# Tuning a minibinder against a Chloroflexota racemase family protein

The target is an aspartate/glutamate racemase family protein from Chloroflexota.

Target sequence: MTRKVGMVHTVERLIPMWDELAEEMMPGTEVVHLVDEGLLKEIVAGGELTEERVSRLASLASAAEASGAEAIMLTCSTIGPAVDTAKESVDVPFLKVDEAMADQAVQLGPRIGVIATLHTTLTPTSDLVRARASTQGREVQVETVLCQGAFEALGAGDTDTHDSIVIDRLKELMDRVDVVVLAQATMARVADLISDEDKVVPILSSPRLGVERLRSVVAGE

Starting binder: SIKLTAEQLYELSKDLMFEFYQRNPKIPKKEYLEWIKKLREMYKNGASAEELRQHFIKYMEWAASQ

Structure prediction before any mutation:
Amino acid sequence: MTRKVGMVHTVERLIPMWDELAEEMMPGTEVVHLVDEGLLKEIVAGGELTEERVSRLASLASAAEASGAEAIMLTCSTIGPAVDTAKESVDVPFLKVDEAMADQAVQLGPRIGVIATLHTTLTPTSDLVRARASTQGREVQVETVLCQGAFEALGAGDTDTHDSIVIDRLKELMDRVDVVVLAQATMARVADLISDEDKVVPILSSPRLGVERLRSVVAGE
Amino acid sequence: SIKLTAEQLYELSKDLMFEFYQRNPKIPKKEYLEWIKKLREMYKNGASAEELRQHFIKYMEWAASQ
């Protein structure tokens, strides 16, 4: 029997990356993709995360379940809190992409740094780390770092300035914590520019750890 | 339901305006930068959540018409 998993996206452009990871880590598993690129725009345009918008997320998860998906993952960390409500609409596991990363950070702690270039990912990721620590009964110290100026540099096309800011803030943070959590998967490329000798603590990102958790849940581990 | 704060609207608008600009090569860079500059000025000067929301809506309508 071919196993099936669902992935729910707000960004269609990243689907090829998810397919590559699933092929590598879950060979022979079918991935059904459900995309709603309008959802995040509508949340901002309406100024509110409404019950209707949460129900829209739940409907995508239900469609994946009805197609035979044995587990579902939301790949957008920005609206991750909506999963807490939406998961009540399905019987299969409904995972947040960054949950496995947060769990591992808690195990590697207790001093956990969360770093981002975007505030909209920083807060949900830090809240998730604290929630996962509470669930595990562990005390943690979460430090958040916003790489000020990096997003603006990238928007202006200045990748060198973006990368320099991120690297400098990463190096500073690594000296103060036991583990670093990247709130944006796209920061992994920049973290890879740091030599292995200078990576004095683990730096975690969500895509690989998220797929690893999804594989584990489907296998019953 | 949870209403978005002015801070949330500022940050999310900034992110989404950039994403839409990046994906749509017909959007002129100069005008995009003026929209972002205006957003920052509005937020810095204490614009309400409703004012920021309306600015985002106007940007998306303008950007889609390019």
């Amino acid at each position: 029997m071919t196993r099936k998993v669902g992935m729910v996206h707000t960004v269609e452009r990243l689907i090829p990356m998810w397919d590559e990871l699933a092929e590598e880590m879950m060979p022979g598993t079918e991935v059904v993709h459900l995309v709603d690129e309008g959802l995040l725009k509508e949340i901002v345009a309406g100024g509110e995360l409404t019950e209707e918008r949460v129900s829209r997320l739940a409907s995508l998860a239900s469609a994946a379940e009805a197609s035979g998906a044995e587990a579902i993952m939301l790949t957008c960390s920005t609206i991750g809190p909506a999963v807490d409500t939406a998961k009540e609409s399905v019987d299969v596991p409904f995972l947040k992409v960054d949950e496995a990363m947060a769990d591992q950070a808690v195990q590697l702690g207790p001093r956990i740094g969360v770093i981002a270039t975007l505030h909209t990912t920083l807060t949900p990721t830090s809240d998730l780390v604290r929630a996962r620590a509470s669930t595990q009964g562990r005390e943690v110290q979460v430090e958040t770092v916003l790489c000020q100026g990096a997003f603006e540099a990238l928007g202006a096309g200045d990748t060198d300035t973006h990368d320099s800011i991120v690297i400098d803030r990463l190096k500073e943070l690594m000296d103060r914590v036991d583990v670093v959590v990247l709130a944006q998967a796209t920061m992994a490329r920049v973290a890879d520019l740091i030599s292995d000798e200078d990576k004095v603590v683990p730096i975690l990102s969500s895509p690989r750890l998220g797929v690893e958790r999804l594989r584990s849940v489907v296998a019953g581990e | 339901s949870i209403k978005l704060t002015a801070e949330q609207l500022y940050e999310l608008s900034k992110d989404l305006m950039f994403e839409f600009y990046q994906r749509n090569p017909k959007i002129p860079k100069k005008e995009y930068l003026e929209w972002i500059k205006k957003l920052r000025e509005m937020y810095k000067n204490g614009a309400s959540a409703e004012e920021l929301r309306q600015h985002f809506i106007k940007y998306m309508e303008w950007a889609a018409s390019q």

Every structure and binding outcome here comes from computation rather than experiment.

## 1. K3S and E11Q

Q: Consider K3S with E11Q. Does the pair raise, lower or preserve predicted binding?

A: It lowers it. In the starting design, our first parent, Lys3 rests against target Glu48 and Glu11 against target His119. The candidate has no reliable bound model, and neither mutation can be blamed alone. The parent stays.

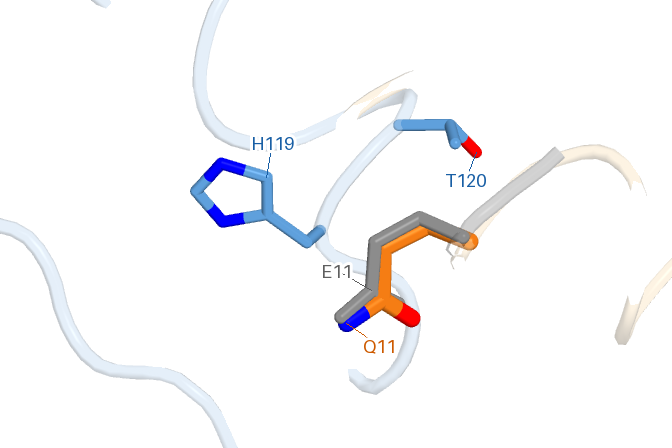
E11Q near target His119 and Thr120, with the old side chain gray, the new one orange and target residues blue. Throughout, dashed lines are the polar contacts of just the one model drawn; the text follows the consensus of the predictions, so the two can differ.

## 2. K14L

Q: Compare the K14L candidate with the parent: which is predicted to bind more tightly?

A: The candidate. In the binder's first helix, Leu14 packs against target Phe151, as lysine did, and an uncharged, hydrophobic side chain probably suits that ring better. Binder Glu7 also gains a hydrogen bond to target His119, and binder Gln8 meets target Thr120. K14L is carried forward.

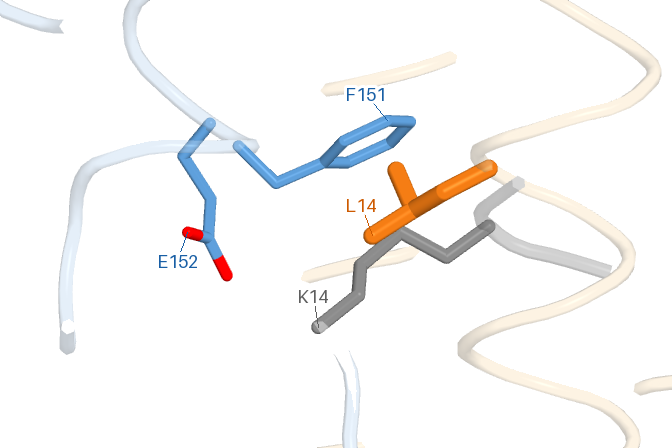
K14L beside target Phe151 and Glu152.

## 3. I2E and E7R

Q: True or false: I2E with E7R would outperform the parent in predicted binding.

A: False, it would underperform. The parent's Ile2 shares a backbone hydrogen bond with target Leu49, and its Glu7 bonds to target His119. The mutations add one charge and reverse another, but the candidate's placement is too uncertain to show which matters. Both are dropped.

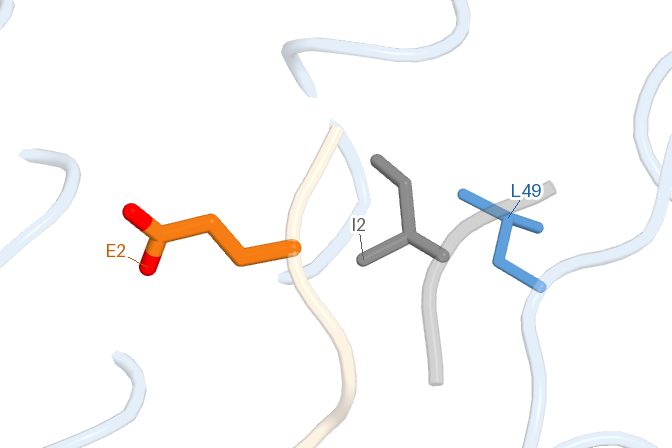
I2E near target Leu49, with the candidate laid onto the parent's pose.

## 4. I36F

Q: Does I36F improve predicted recognition of the target?

A: No, recognition is about the same. Ile36, in the binder's second helix, has no consistent contact, whereas phenylalanine reaches target Phe151 and Gly155. The binder also shifts: its Ile2 and Glu7 gain contacts, but its Leu4 loses target Gly47 and its Leu12 loses target Val44. Gains and losses may cancel, and the parent stays.

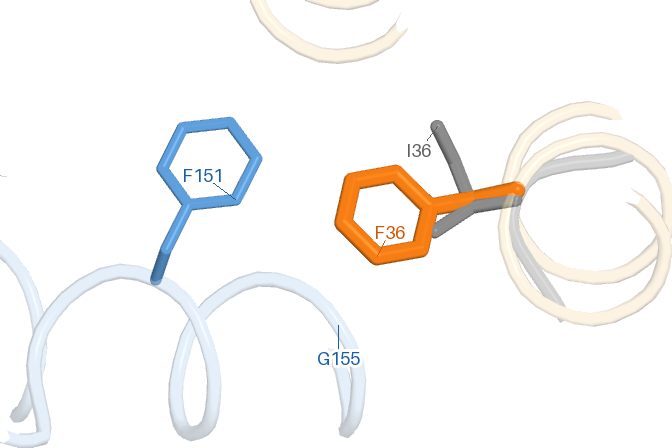
I36F near target Phe151 and Gly155, with the parent laid onto the new pose.

## 5. L4I and E11A

Q: Consider L4I with E11A. Does predicted binding rise, fall or hold?

A: It falls sharply. The parent's Leu4 lies against target Ile43 and Gly47, sharing a backbone hydrogen bond with the latter, while its Glu11 hydrogen-bonds to target His119 and Thr120. Alanine cannot make side-chain hydrogen bonds, but without a dependable model this pair cannot tell us whether that matters. Neither mutation is kept.

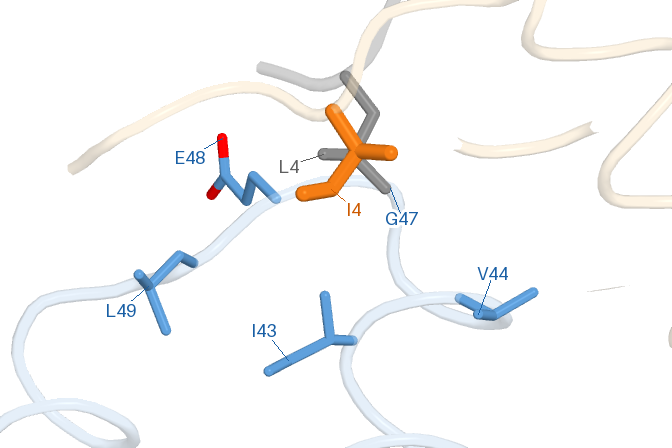
L4I among target Ile43, Val44, Gly47, Glu48 and Leu49.

## 6. L4F

Q: Which is expected to bind more tightly, the L4F candidate or the parent?

A: The parent, which stays. Binder Phe4 keeps leucine's contacts and adds target Glu48 and Leu49, but binder Ser1 and Lys3 lose hold of Glu48. The larger ring may disturb its neighbors in the N-terminal loop, costing more than it adds.

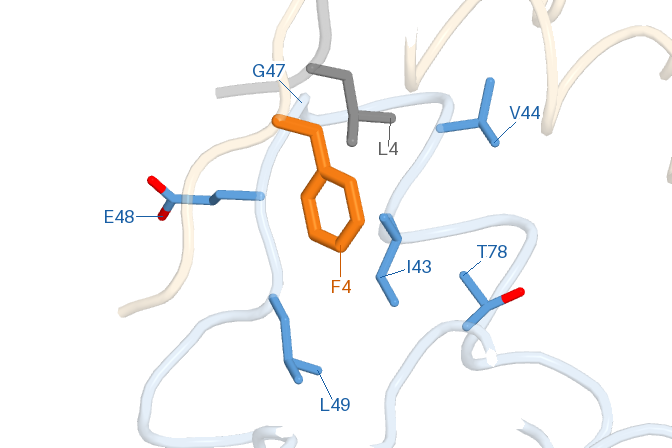
L4F among target Ile43, Val44, Gly47, Glu48, Leu49 and Thr78.

## 7. L4I

Q: True or false: L4I alone would beat the parent in modelled binding.

A: False, it would do far worse. No trustworthy bound arrangement emerges, even with binder Glu11 intact. Isoleucine branches closer to the backbone than leucine, which may spoil the loop's fit against target Ile43 and Gly47. That could be enough to explain candidate 5. Leucine stays.

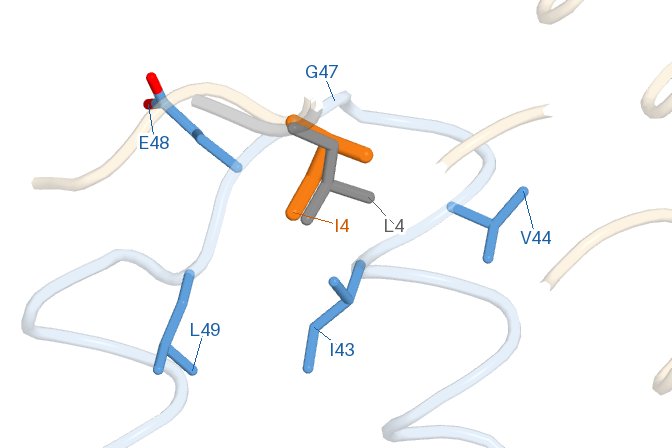
L4I beside target Ile43, Val44 and Gly47 through Leu49.

## 8. Y32F

Q: Does Y32F confer better predicted recognition?

A: No, recognition worsens. Tyr32, in the binder's second helix, hydrogen-bonds to the backbone of target Gly155. Phenylalanine lacks tyrosine's hydroxyl, so losing that bond is a likely cause, although the candidate cannot be placed reliably. Tyrosine stays.

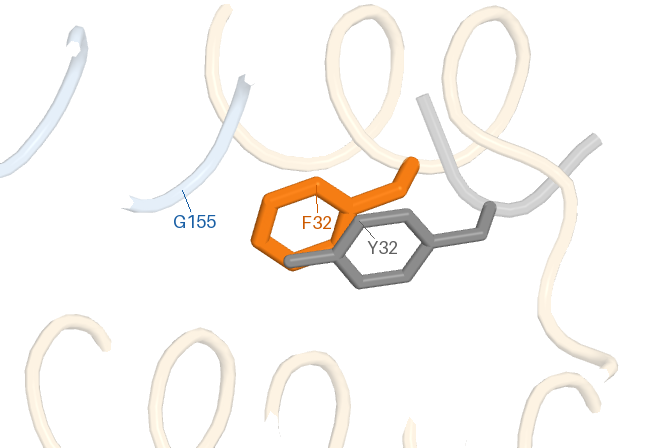
Y32F beside target Gly155.

## 9. L4W and Q8H

Q: Consider L4W with Q8H. Do they raise, lower or preserve computed binding?

A: They lower it greatly. The parent's Leu4 sits against target Ile43 and Gly47, and its Gln8 against target Thr120, while the candidate's contacts are unresolved. Tryptophan may be too bulky for the loop, but histidine could contribute too. Both are discarded.

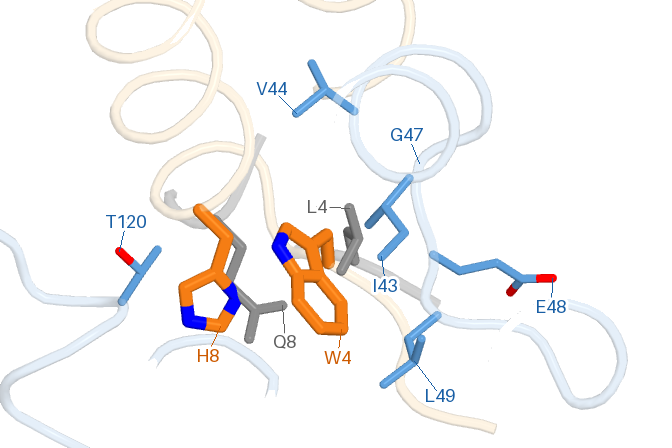
L4W and Q8H with target Ile43, Val44, Gly47 through Leu49, and Thr120.

## 10. S1R

Q: Compare S1R with the parent: which has the tighter predicted binding?

A: The parent, by a wide margin. Its Ser1 hydrogen-bonds to target Glu48 and touches target Thr50. Arginine might seem a natural partner for glutamate, yet no convincing complex results, perhaps because this spot suits a small side chain. Serine stays.

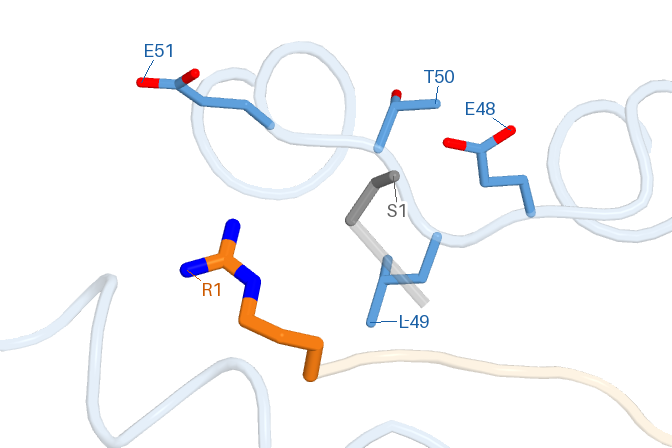
S1R near target Glu48, Leu49, Thr50 and Glu51, with the candidate laid onto the parent's pose.

## 11. F56L and I57V

Q: True or false: F56L with I57V is predicted to outperform the parent.

A: False, it falls far behind. In the parent's third helix, Phe56 covers target Lys41, Val44 and Ala45, and binder Ile57 also meets Ala45. Smaller side chains may leave this patch poorly covered, but there is no firm model and the two effects cannot be separated. Neither is kept.

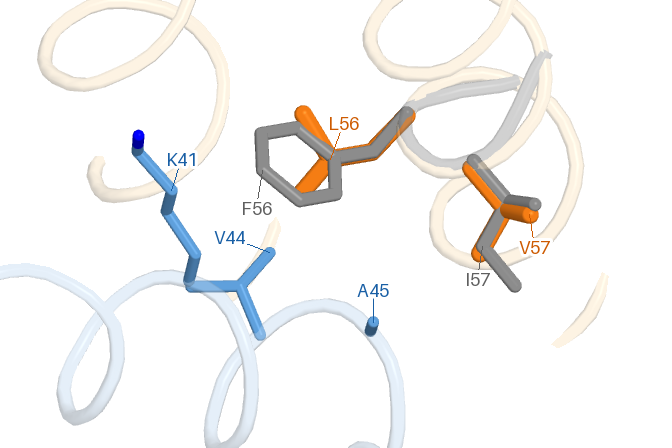
F56L and I57V near target Lys41, Val44 and Ala45, with the candidate laid onto the parent's pose.

## 12. E11S

Q: Does E11S improve modelled recognition of the target?

A: No, it is essentially unaffected. Binder Ser11 still touches target His119 and Thr120, but lacks glutamate's hydrogen bonds and its contact with target Leu118. Those interactions apparently add little net benefit, perhaps because burying a charge is costly. The parent stays.

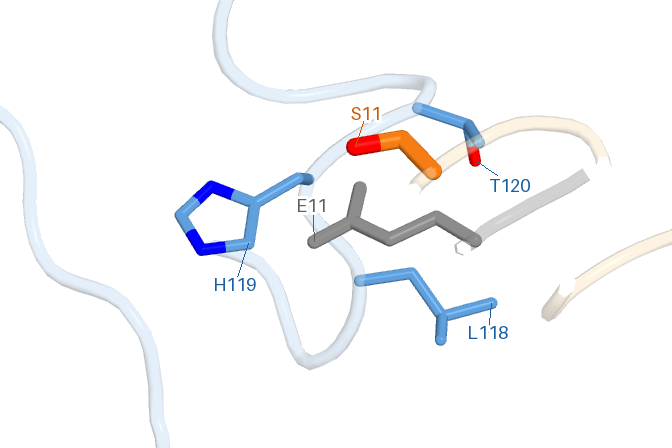
E11S beside target Leu118, His119 and Thr120.

## 13. F20E

Q: Consider F20E. Does it raise, lower or preserve predicted binding?

A: It raises it greatly. Binder Phe20 only grazes target Lys41, whereas glutamate forms a salt bridge with it. That charge pairing probably drives the gain, even though binder Arg23 loses its bridge to target Glu37 in this model. Binder Leu12 and Leu14 also pick up target Thr120 and Glu152, respectively. F20E joins K14L in the parent.

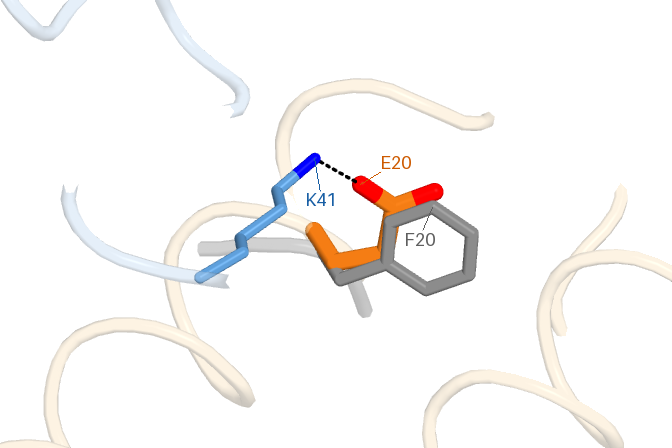
F20E beside target Lys41.

## 14. I36F and R40I

Q: Which is predicted to bind more tightly, the candidate with I36F and R40I or the parent?

A: The candidate. Where Ile36 had no lasting contact, binder Phe36 lies against target Glu152, Gly155 and Ala156. Binder Ile40 touches target Glu152, as arginine did, and binder Phe18 gains target Phe151. Broader packing may explain the result, but I36F alone only tied with an earlier parent, so neither mutation earns sole credit. Both are carried forward.

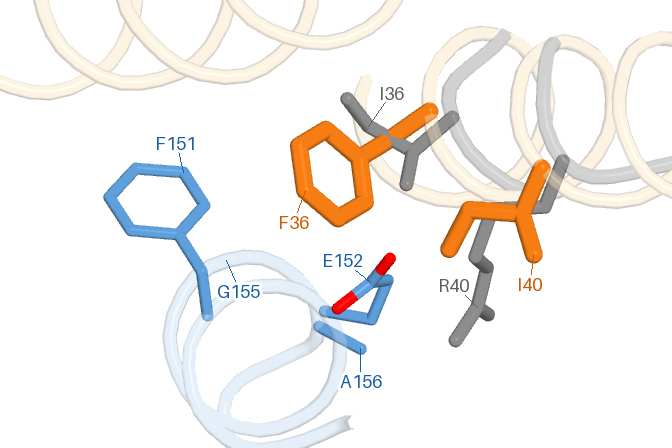
I36F and R40I with target Phe151, Glu152, Gly155 and Ala156.

## 15. L4K and E7Q

Q: True or false: L4K with E7Q would outperform the parent in computed binding.

A: False, the two would roughly tie. Binder Lys4 keeps the backbone bond to target Gly47 but loses target Ile43, and binder Gln7 only brushes target His119, where glutamate packed. Contacts elsewhere come and go. Lysine, flexible and unbranched, may fit the loop more easily than isoleucine or a ring. The parent stays.

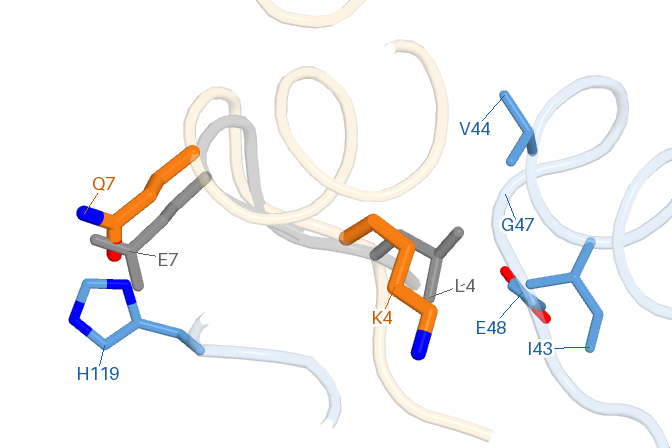
L4K and E7Q with target Ile43, Val44, Gly47, Glu48 and His119.

## What this target wants

The best design is candidate 14, which carries K14L, F20E, I36F and R40I and is predicted to bind far better than the start.

Final binder: SIKLTAEQLYELSLDLMFEEYQRNPKIPKKEYLEWFKKLIEMYKNGASAEELRQHFIKYMEWAASQ

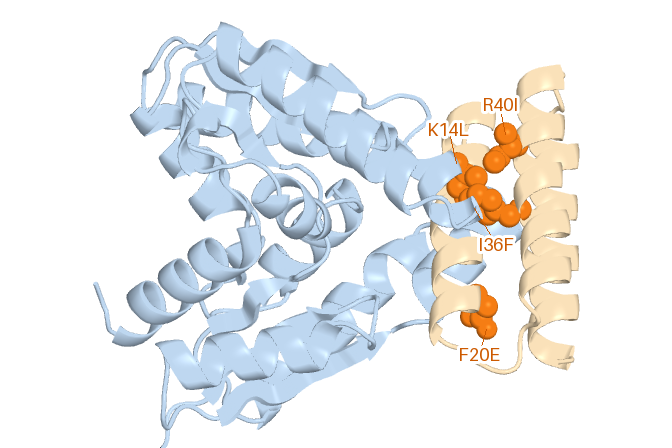
The final complex, with the target pale blue, the binder pale orange and side chains that differ from the start as orange spheres.

Along the target helix from Leu40 to Ala45, the predictions favor hydrophobic cover with a matching charge beside it. Binder Leu9, Leu12, Leu16, Phe56 and Ile57 supply the cover, and binder Glu20 pairs with target Lys41. Binder Glu19 adds a salt bridge to target Arg13.

From target Phe151 to Ala156, they favor nonpolar packing by binder Leu14 and by Phe36 with Ile40, plus a tyrosine at binder position 32 to reach the backbone of target Gly155.

Against target Gly47 to Thr50, they favor a binder loop held by backbone hydrogen bonds, with small, polar Ser1 and leucine at position 4, though lysine is tolerated there alongside E7Q. Binder position 11 accepts glutamate or serine.

The predictions argue against arginine at binder position 1, isoleucine or an aromatic ring at 4, removing the hydroxyl at 32, and shrinking 56 and 57 together.